# Side-chain substitutions in a nanobody designed against a DUF86 protein

The starting design is a 126-residue nanobody modelled against a DUF86 domain-containing protein from Phenylobacterium. Its three binding loops, CDR1 to CDR3, meet a helical surface and an adjoining loop. All structures and binding effects described here, however plausible, are computed predictions rather than measurements.

Target sequence: MSSEGRGGRAATTRGALEAALRAGRRALQLVAADGMDSYLVNEERQLAVERLLLRFGEALKAVPEDVLNAVDPAQDWIGPRRFRDLAAHWYTEGLDHRLIWRALRNELPQATNAIERFLQADEPSD

Starting nanobody: QVQLQESGGGLVAAGGSLRLSCAASGNFFSLKVFGWYRQAPGKERELVASITSSGKTYYADSVKGRFTISRDNAKNTVYLAMASLKPEDTAVYYCAAREVIVGARPGLREEEYDYWGQGTQVTVSS

A model of the two together, with the target as the first chain:
Amino acid sequence: MSSEGRGGRAATTRGALEAALRAGRRALQLVAADGMDSYLVNEERQLAVERLLLRFGEALKAVPEDVLNAVDPAQDWIGPRRFRDLAAHWYTEGLDHRLIWRALRNELPQATNAIERFLQADEPSD
Amino acid sequence: QVQLQESGGGLVAAGGSLRLSCAASGNFFSLKVFGWYRQAPGKERELVASITSSGKTYYADSVKGRFTISRDNAKNTVYLAMASLKPEDTAVYYCAAREVIVGARPGLREEEYDYWGQGTQVTVSS
């Protein structure tokens, strides 16, 4: 890999992490005032969250595995990177928005926080 | 739906070894977190070991160094290799699984698992 390609890859990787963080934060903001019951009957909210989780996972596909391990070595990143495949399966059998709600409460905050901390630590102070 | 079936339990002398198996049905085995729990008579059910989609593991202190959790995605099976067994390891052992949407760490709480097996008895004689 040329030195120019290496620099472009580093900028692409950071851009991908920033895109994932944006998508994840938007999903959390979108449902911040919801409870599970209100989320489960709000089709517009559900569709928006599904799209944002798709973007979150697609952005993480552009991040090398060694970088994701450096973001959080304890975090399992395989699930979100495969979200399109999972959602496509659920589309034919019905997407389970109870599981999506649980991910919004119990999975996504931790994942986005880890990405944010990594990006802050990697950023020049000036 | 996911069904979990444990096997490999039985009676074994102290210091002996057993390997438990948990066969999982359903789709997306590779996108689930699995855990082994145990419950001794008169005690609360406790986490023994867990393994994420990417193979990251957690072990309770009481079994660390003696038990090994593993998964075989081609066979849709999770294993618990138990060595240096002690009478206090006597319990019903349960396999549990959780669907992962965004990501998870090993060591999930009991209420976070979606599916449970029927259990297999392990009895360690002194």
């Amino acid at each position: 890999m040329s030195s120019e390609g290496r620099g472009g890859r580093a900028a692409t990787t950071r851009g991908a992490l920033e895109a994932a963080l944006r998508a994840g934060r938007r999903a959390l903001q979108l449902v911040a005032a919801d409870g599970m019951d209100s989320y489960l009957v709000n089709e517009e909210r559900q569709l928006a969250v599904e799209r944002l989780l798709l973007r979150f996972g697609e952005a993480l596909k552009a991040v090398p595995e060694d970088v994701l391990n450096a973001v959080d070595p304890a975090q399992d990143w395989i699930g979100p990177r495969r979200f399109r495949d999972l959602a496509a399966h659920w589309y034919t059998e019905g997407l389970d928005h109870r599981l999506i709600w649980r991910a919004l409460r119990n999975e996504l905050p931790q994942a986005t926080n880890a990405i944010e901390r990594f990006l802050q630590a990697d950023e020049p102070s000036d | 739906q996911v069904q979990l079936q444990e096997s490999g339990g039985g009676l074994v002398a102290a210091g002996g070894s057993l390997r438990l198996s948990c066969a999982a049905s359903g789709n997306f085995f590779s996108l689930k977190v699995f855990g082994w729990y145990r419950q001794a008579p008169g005690k609360e059910r406790e986490l023994v070991a867990s393994i994420t989609s990417s193979g990251k593991t957690y072990y309770a202190d009481s079994v660390k160094g003696r038990f090994t959790i593993s998964r075989d995605n081609a066979k849709n099976t999770v294993y618990l290799a138990m060595a240096s067994l002690k009478p206090e390891d006597t319990a019903v052992y349960y396999c549990a699984a959780r669907e992962v949407i965004v990501g998870a760490r090993p060591g999930l709480r009991e209420e976070e698992y979606d599916y449970w097996g029927q259990g297999t008895q392990v009895t360690v004689s002194s």

Numbering is sequential along each chain, not an antibody scheme. CDR1 lies against target Arg82, Asp85, Leu86 and His89, while CDR2 hydrogen-bonds to the target loop around Asp76. In CDR3, Ile101 and Val102 rest among hydrophobic residues, and Arg98, Arg105 and Asp114 form salt bridges with target Glu107, Asp72 and Arg102, respectively. Each trial modifies the best design so far, called the reference, and is compared with it.

## Trial 1: threonine 52 to tyrosine, arginine 98 to phenylalanine, aspartate 114 to serine

With these substitutions, the binder is predicted to grip the target far worse. No reliable pose emerges. In the reference, Thr52 of CDR2 touches target Asp76, while Arg98 and Asp114 pair with target Glu107 and Arg102. Removing both charges may be costly, although the bulky tyrosine could also contribute.

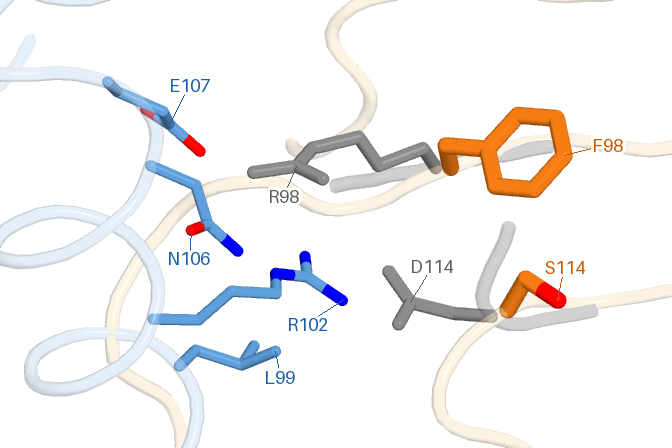
Arginine 98 to phenylalanine and aspartate 114 to serine, laid onto the earlier pose near target Arg102 and Glu107, with old side chains gray, new ones orange and target residues blue. Here and below, any dashes link polar atoms that lie close in one sampled model; the text counts only contacts that most of the models share.

## Trial 2: serine 54 to threonine, arginine 98 to lysine, glutamate 99 to arginine, isoleucine 101 to valine

The computed call is much weaker binding. The variant cannot be placed with confidence, so any explanation rests on the old contacts. Valine shortens the side chain lying against target Phe83, Trp90, Leu99 and Ala103, and Arg99 adds positive charge near target Arg102. The milder changes affect partners of target Asp76 (Ser54) and Glu107 (Arg98).

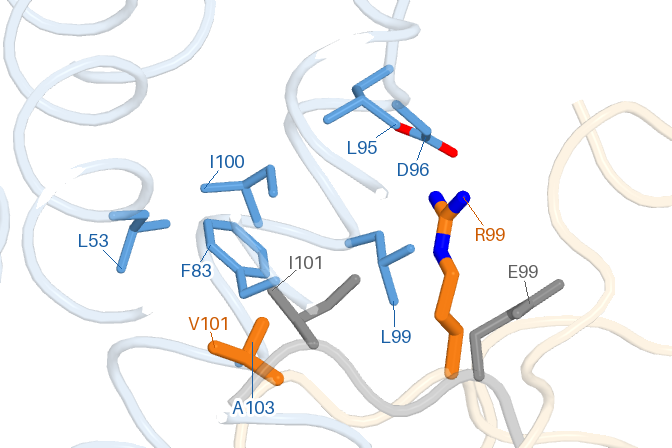
Isoleucine 101 to valine and glutamate 99 to arginine, with target Phe83, Leu99 and Ala103.

## Trial 3: leucine 31 to glutamate, glutamate 99 to tyrosine, valine 102 to methionine, arginine 105 to histidine

Predicted affinity stays about level, and the reference is unchanged. Glu31 turns a packing contact with target Arg82 into a salt bridge, and Tyr99 reaches target Trp90. The long, flexible Met102 keeps valine's neighbours and adds target Leu53, Pro80, Phe83 and Ala103. His105, however, replaces the salt bridge to target Asp72 with hydrogen bonds to that residue and Gln110, and Asn27 releases target His89. Gains and losses may cancel.

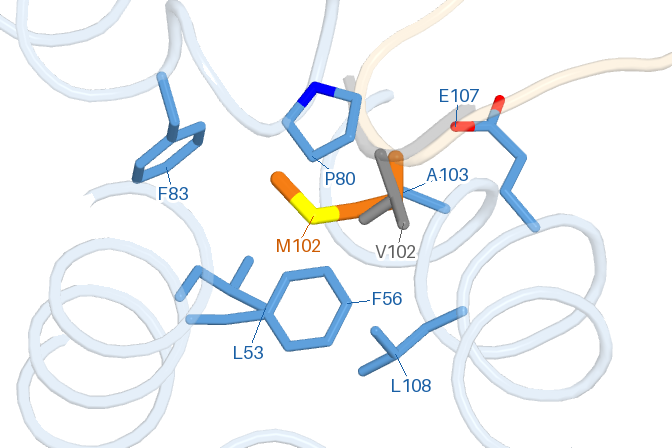
Valine 102 to methionine among target Leu53, Phe56, Phe83 and Leu108.

## Trial 4: phenylalanine 28 to leucine, lysine 32 to asparagine, valine 100 to alanine, alanine 104 to isoleucine

Incorporating these substitutions is expected to boost affinity, and all four enter the reference. Asn32 hydrogen-bonds to target Asp76, where lysine had no stable partner. Ile104 keeps alanine's backbone bond to that aspartate and adds packing against target Glu107, while Ala100, like valine, only grazes the target. Leu28 gives up the ring's contacts with target Asp85, Leu86 and His89. New hydrogen bonds from Ser54 and Gly103 suggest that a firmer hold on the target loop outweighs this loss.

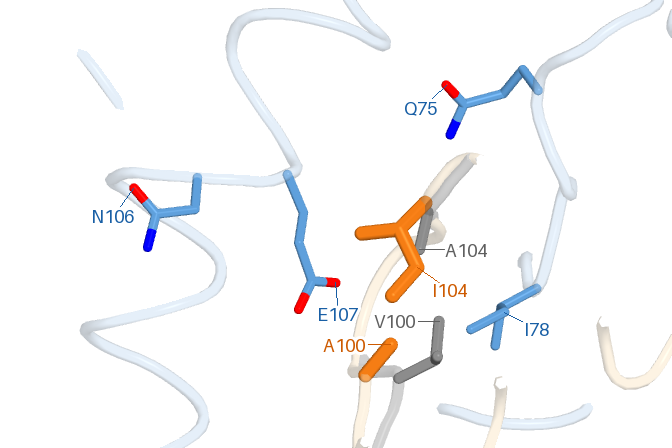
Alanine 104 to isoleucine and valine 100 to alanine, near target Gln75, Ile78 and Glu107.

## Trial 5: asparagine 27 to histidine, serine 53 to aspartate, serine 54 to tyrosine

Relative to the new reference, predicted binding deteriorates sharply. The model finds no convincing arrangement. Asn27 has no lasting contact in the reference, but both CDR2 serines hydrogen-bond to target Asp76. An aspartate might repel that carboxylate, and a tyrosine might crowd it.

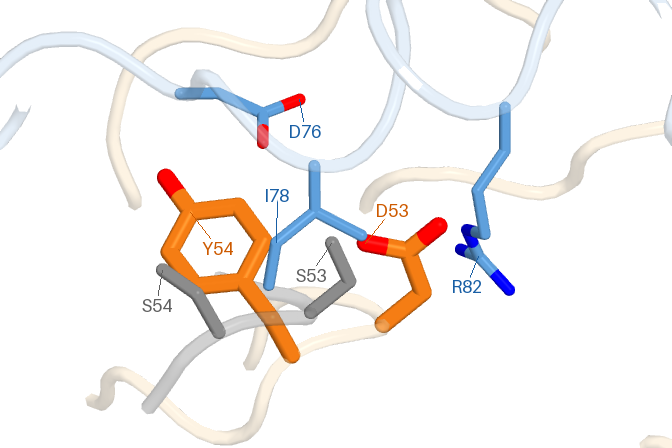
Serine 54 to tyrosine and serine 53 to aspartate, with target Asp76, Ile78 and Arg82.

## Trial 6: serine 30 to asparagine, serine 54 to asparagine, glutamate 99 to glutamine

Carrying these substitutions, the modelled complex appears less stable than the reference. Asn30 gains packing on target Leu86, and Gln99 preserves glutamate's contacts. Asn54 lies against target Asp76 and Ile78 and keeps its backbone bond, but loses serine's side-chain bond to the aspartate, a plausible source of the decline.

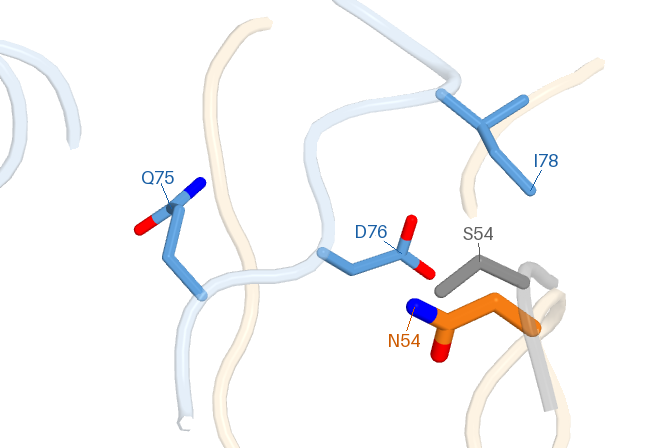
Serine 54 to asparagine beside target Gln75, Asp76 and Ile78.

## Trial 7: serine 30 to asparagine, asparagine 32 to tyrosine, glycine 103 to serine

With these changes, the binder's predicted grip is far worse. Asn30 makes a backbone bond to target Arg82, but Tyr32 forfeits the bond to target Asp76. Ser103 reaches target Gln75 through its side chain instead of its backbone. Elsewhere, Lys56 releases target Asn69, and Arg98 and Glu99 lose contacts with target Arg102. Renewed CDR1 packing evidently does not compensate.

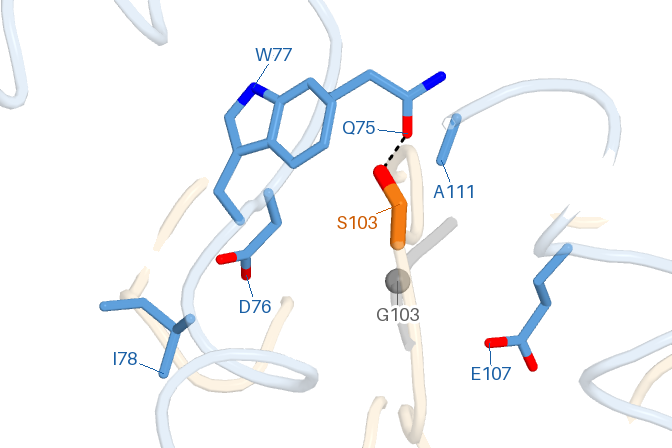
Glycine 103 to serine among target Gln75, Trp77 and Glu107.

## Trial 8: serine 30 to lysine, arginine 98 to tyrosine, glycine 103 to threonine, aspartate 114 to asparagine

The prediction is for greatly weakened binding. Tyr98 offers target Glu107 a neutral hydrogen bond and Asn114 only brushes target Arg102, so both salt bridges disappear. Lys30 finds no partner. Thr103 touches target Trp77, but the Lys56 and Glu99 bonds lost with Ser103 vanish again, suggesting that a side chain here shifts the fit.

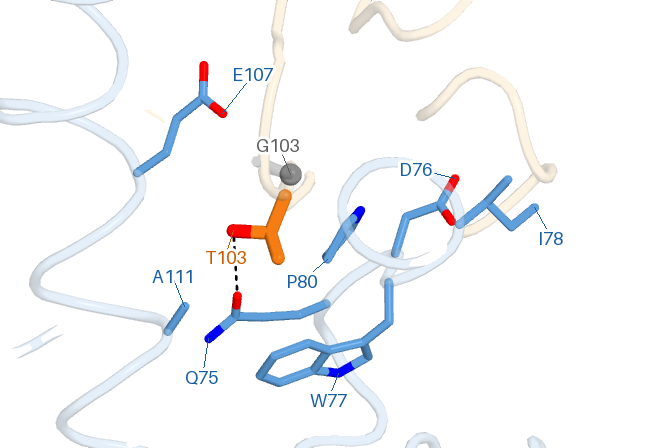
Glycine 103 to threonine near target Gln75, Trp77 and Glu107.

## Trial 9: leucine 31 to isoleucine, glutamate 99 to phenylalanine, isoleucine 104 to leucine

Computed affinity falls steeply. No dependable pose is found, and the old contacts do not explain why. Leu31 has no steady partner in the reference, and position 99, beside target Leu99, accepted a ring in trial 3. Leucine's different branching might disturb position 104 against target Asp76 and Glu107.

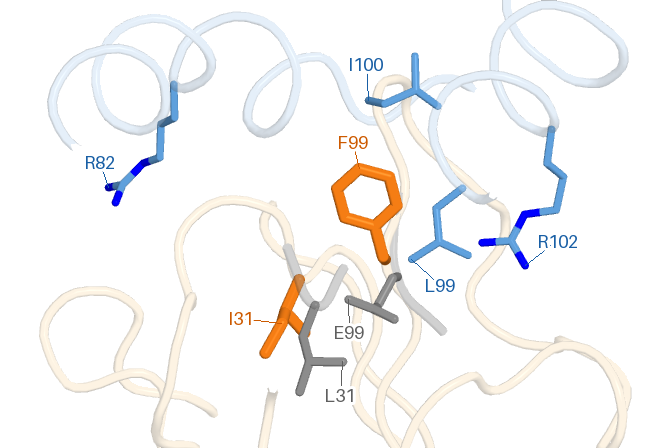
Glutamate 99 to phenylalanine and leucine 31 to isoleucine, with target Arg82, Leu99 and Arg102.

## Trial 10: serine 30 to glycine, serine 54 to threonine, isoleucine 104 to methionine, arginine 105 to tryptophan

Incorporating this set is expected to reduce affinity greatly. Its placement is uncertain. Tryptophan cannot reproduce the salt bridge to target Asp72, while Thr54 and Met104 reshape residues bonded to target Asp76, so the hold on that loop may suffer. Gly30 replaces a marginal contact.

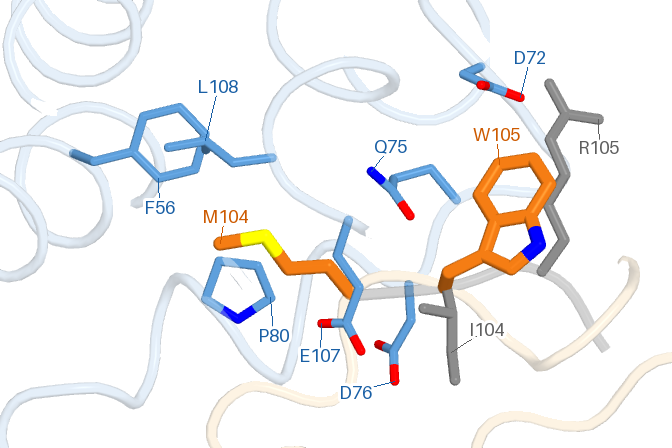
Arginine 105 to tryptophan and isoleucine 104 to methionine, near target Asp72, Asp76 and Glu107.

## Trial 11: serine 30 to alanine, lysine 56 to asparagine, arginine 98 to lysine, glutamate 99 to tyrosine

Relative to the reference, modelled binding deteriorates severely. Ala30 remains peripheral, and Lys98 preserves the bridge to target Glu107. Tyr99 gains target Trp90 but loses its backbone bond to target Arg102. The shorter Asn56 drops lysine's bonds to target Asn69, Pro73 and Gln75, and Thr52 and Ser54 lose contacts with target Asp76, pointing to a loosened CDR2.

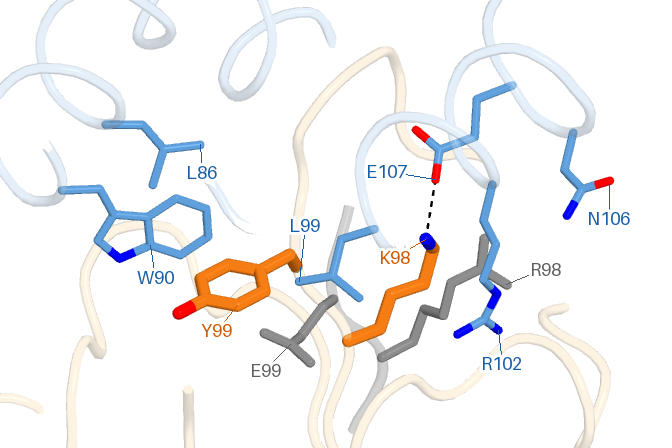
Glutamate 99 to tyrosine and arginine 98 to lysine, with target Trp90, Leu99, Arg102 and Glu107.

## Trial 12: serine 30 to threonine, phenylalanine 34 to methionine, tyrosine 113 to methionine

Carrying these substitutions, the predicted complex appears more stable, and all three join the reference. Thr30, a methyl group larger than serine, packs against target Leu99, and neighbouring Phe29 gains a backbone bond to target Arg82. Positions 34 and 113 make no steady target contact before or after, so any effect of theirs is presumably indirect. Arg98 loses its bridge to target Glu107, which therefore seems dispensable here.

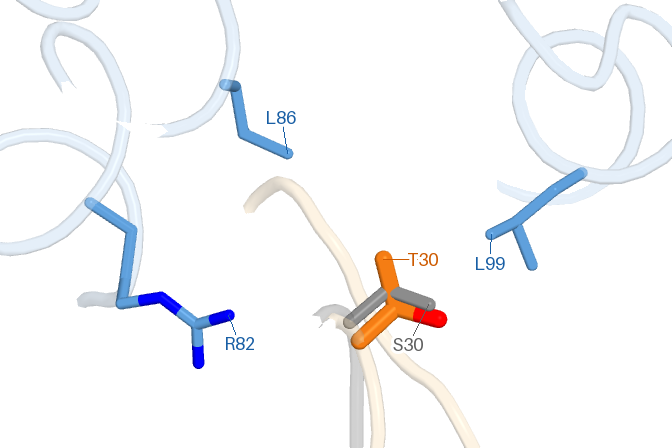
Serine 30 to threonine near target Arg82, Leu86 and Leu99.

## Trial 13: phenylalanine 29 to alanine, glutamate 99 to serine, alanine 100 to glutamate, isoleucine 104 to glutamine

With these substitutions, the binder is expected to hold far less well than the new reference. Ala29 surrenders the ring's packing on target Asp85, Leu86 and His89, and Glu100 brings a negative charge against target Glu107. Gln104 touches that glutamate but loses the backbone bonds to target Gln75 and Asp76. Ser99 keeps its backbone bond, making it the least likely cause.

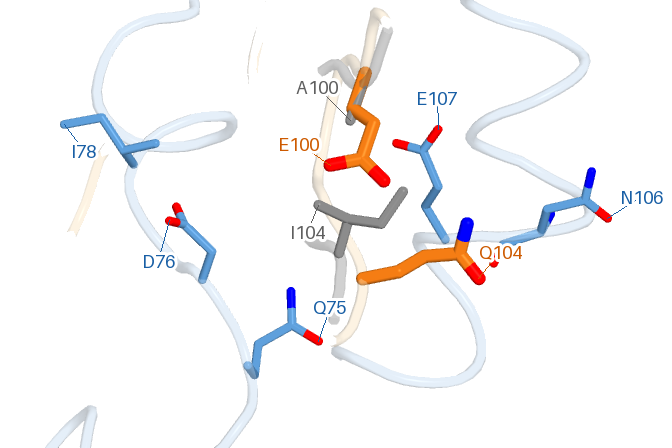
Isoleucine 104 to glutamine and alanine 100 to glutamate, with target Gln75, Asp76 and Glu107.

## Trial 14: serine 53 to threonine, glutamate 99 to threonine, arginine 105 to isoleucine, aspartate 114 to tyrosine

The computed verdict is much weaker binding. No trustworthy pose results. Ile105 and Tyr114 remove the charges paired with target Asp72 and Arg102, a likely liability. The threonines add branching where the backbone bonds to target Asp76 and Arg102.

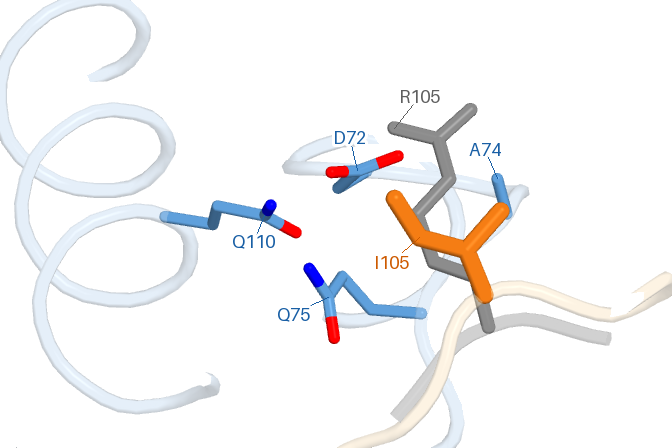
Arginine 105 to isoleucine beside target Asp72, Ala74 and Gln110.

## Trial 15: threonine 30 to serine, isoleucine 104 to glycine, glycine 107 to arginine

Predicted affinity drops sharply. Ser30 loses target Leu99, and Gly104 retains its backbone bond to target Asp76 but not to Gln75. Arg107, like the glycine, finds no partner. Val102 loses its contacts with target Phe56 and Ile78, perhaps because glycine at 104 makes CDR3 more flexible.

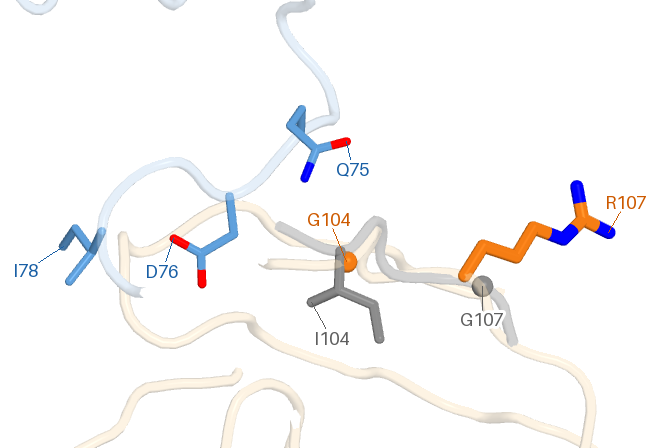
Isoleucine 104 to glycine and glycine 107 to arginine, with target Gln75, Asp76 and Ile78.

## Trial 16: phenylalanine 29 to tyrosine, arginine 98 to glycine, aspartate 114 to glutamate

Incorporating these changes is predicted to reduce affinity greatly. Tyr29 leaves phenylalanine's site for target Trp90 and Leu99, possibly because its hydroxyl fits poorly there, and Thr30 loses its packing. Gly98 abandons target Arg102, although Glu114 maintains the salt bridge to it.

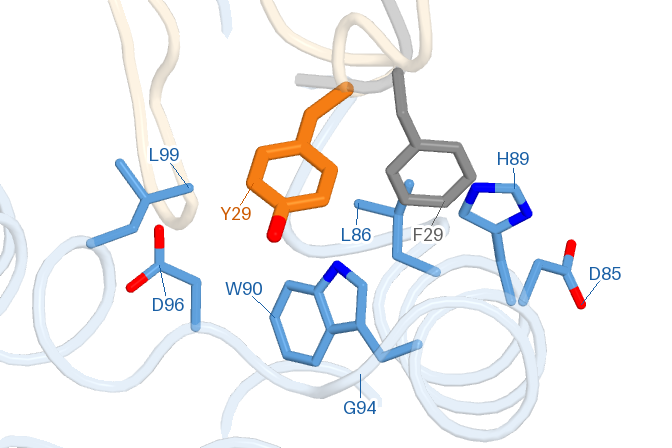
Phenylalanine 29 to tyrosine among target Leu86, His89, Trp90 and Leu99.

## What the predictions favor

The best design combines the substitutions of trials 4 and 12. It has a confidently modelled interface and is predicted to bind far better than the start.

Final nanobody: QVQLQESGGGLVAAGGSLRLSCAASGNLFTLNVMGWYRQAPGKERELVASITSSGKTYYADSVKGRFTISRDNAKNTVYLAMASLKPEDTAVYYCAAREAIVGIRPGLREEEMDYWGQGTQVTVSS

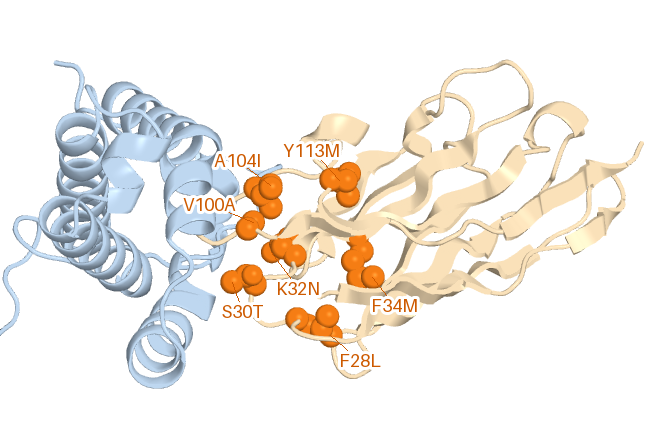
The final complex, with the target pale blue, the binder pale orange and side chains differing from the start as orange spheres.

Because substitutions always come in groups, preferences at single positions are inferences. Along the target loop, the predictions favor small hydroxyl residues at binder positions 52 to 54 around target Asp76, a long lysine at 56, and arginine at 105 opposite target Asp72, though histidine is tolerated in one combination.

On the helices, they favor hydrophobic residues at 101 and 102, facing target Leu99, Ala103, Phe56 and Leu108, followed by Gly103 and Ile104, whose backbones bond to target Glu107, Gln75 and Asp76. Phe29 and Thr30 cover target Leu86, His89 and Leu99, while Arg98 and Asp114 flank target Arg102; every variant replacing any of these four fares far worse.

The changes to avoid are larger residues at 53, 54 or 103, an acid at 100 beside target Glu107, and extra packing bought at the cost of hydrogen bonds to the target loop.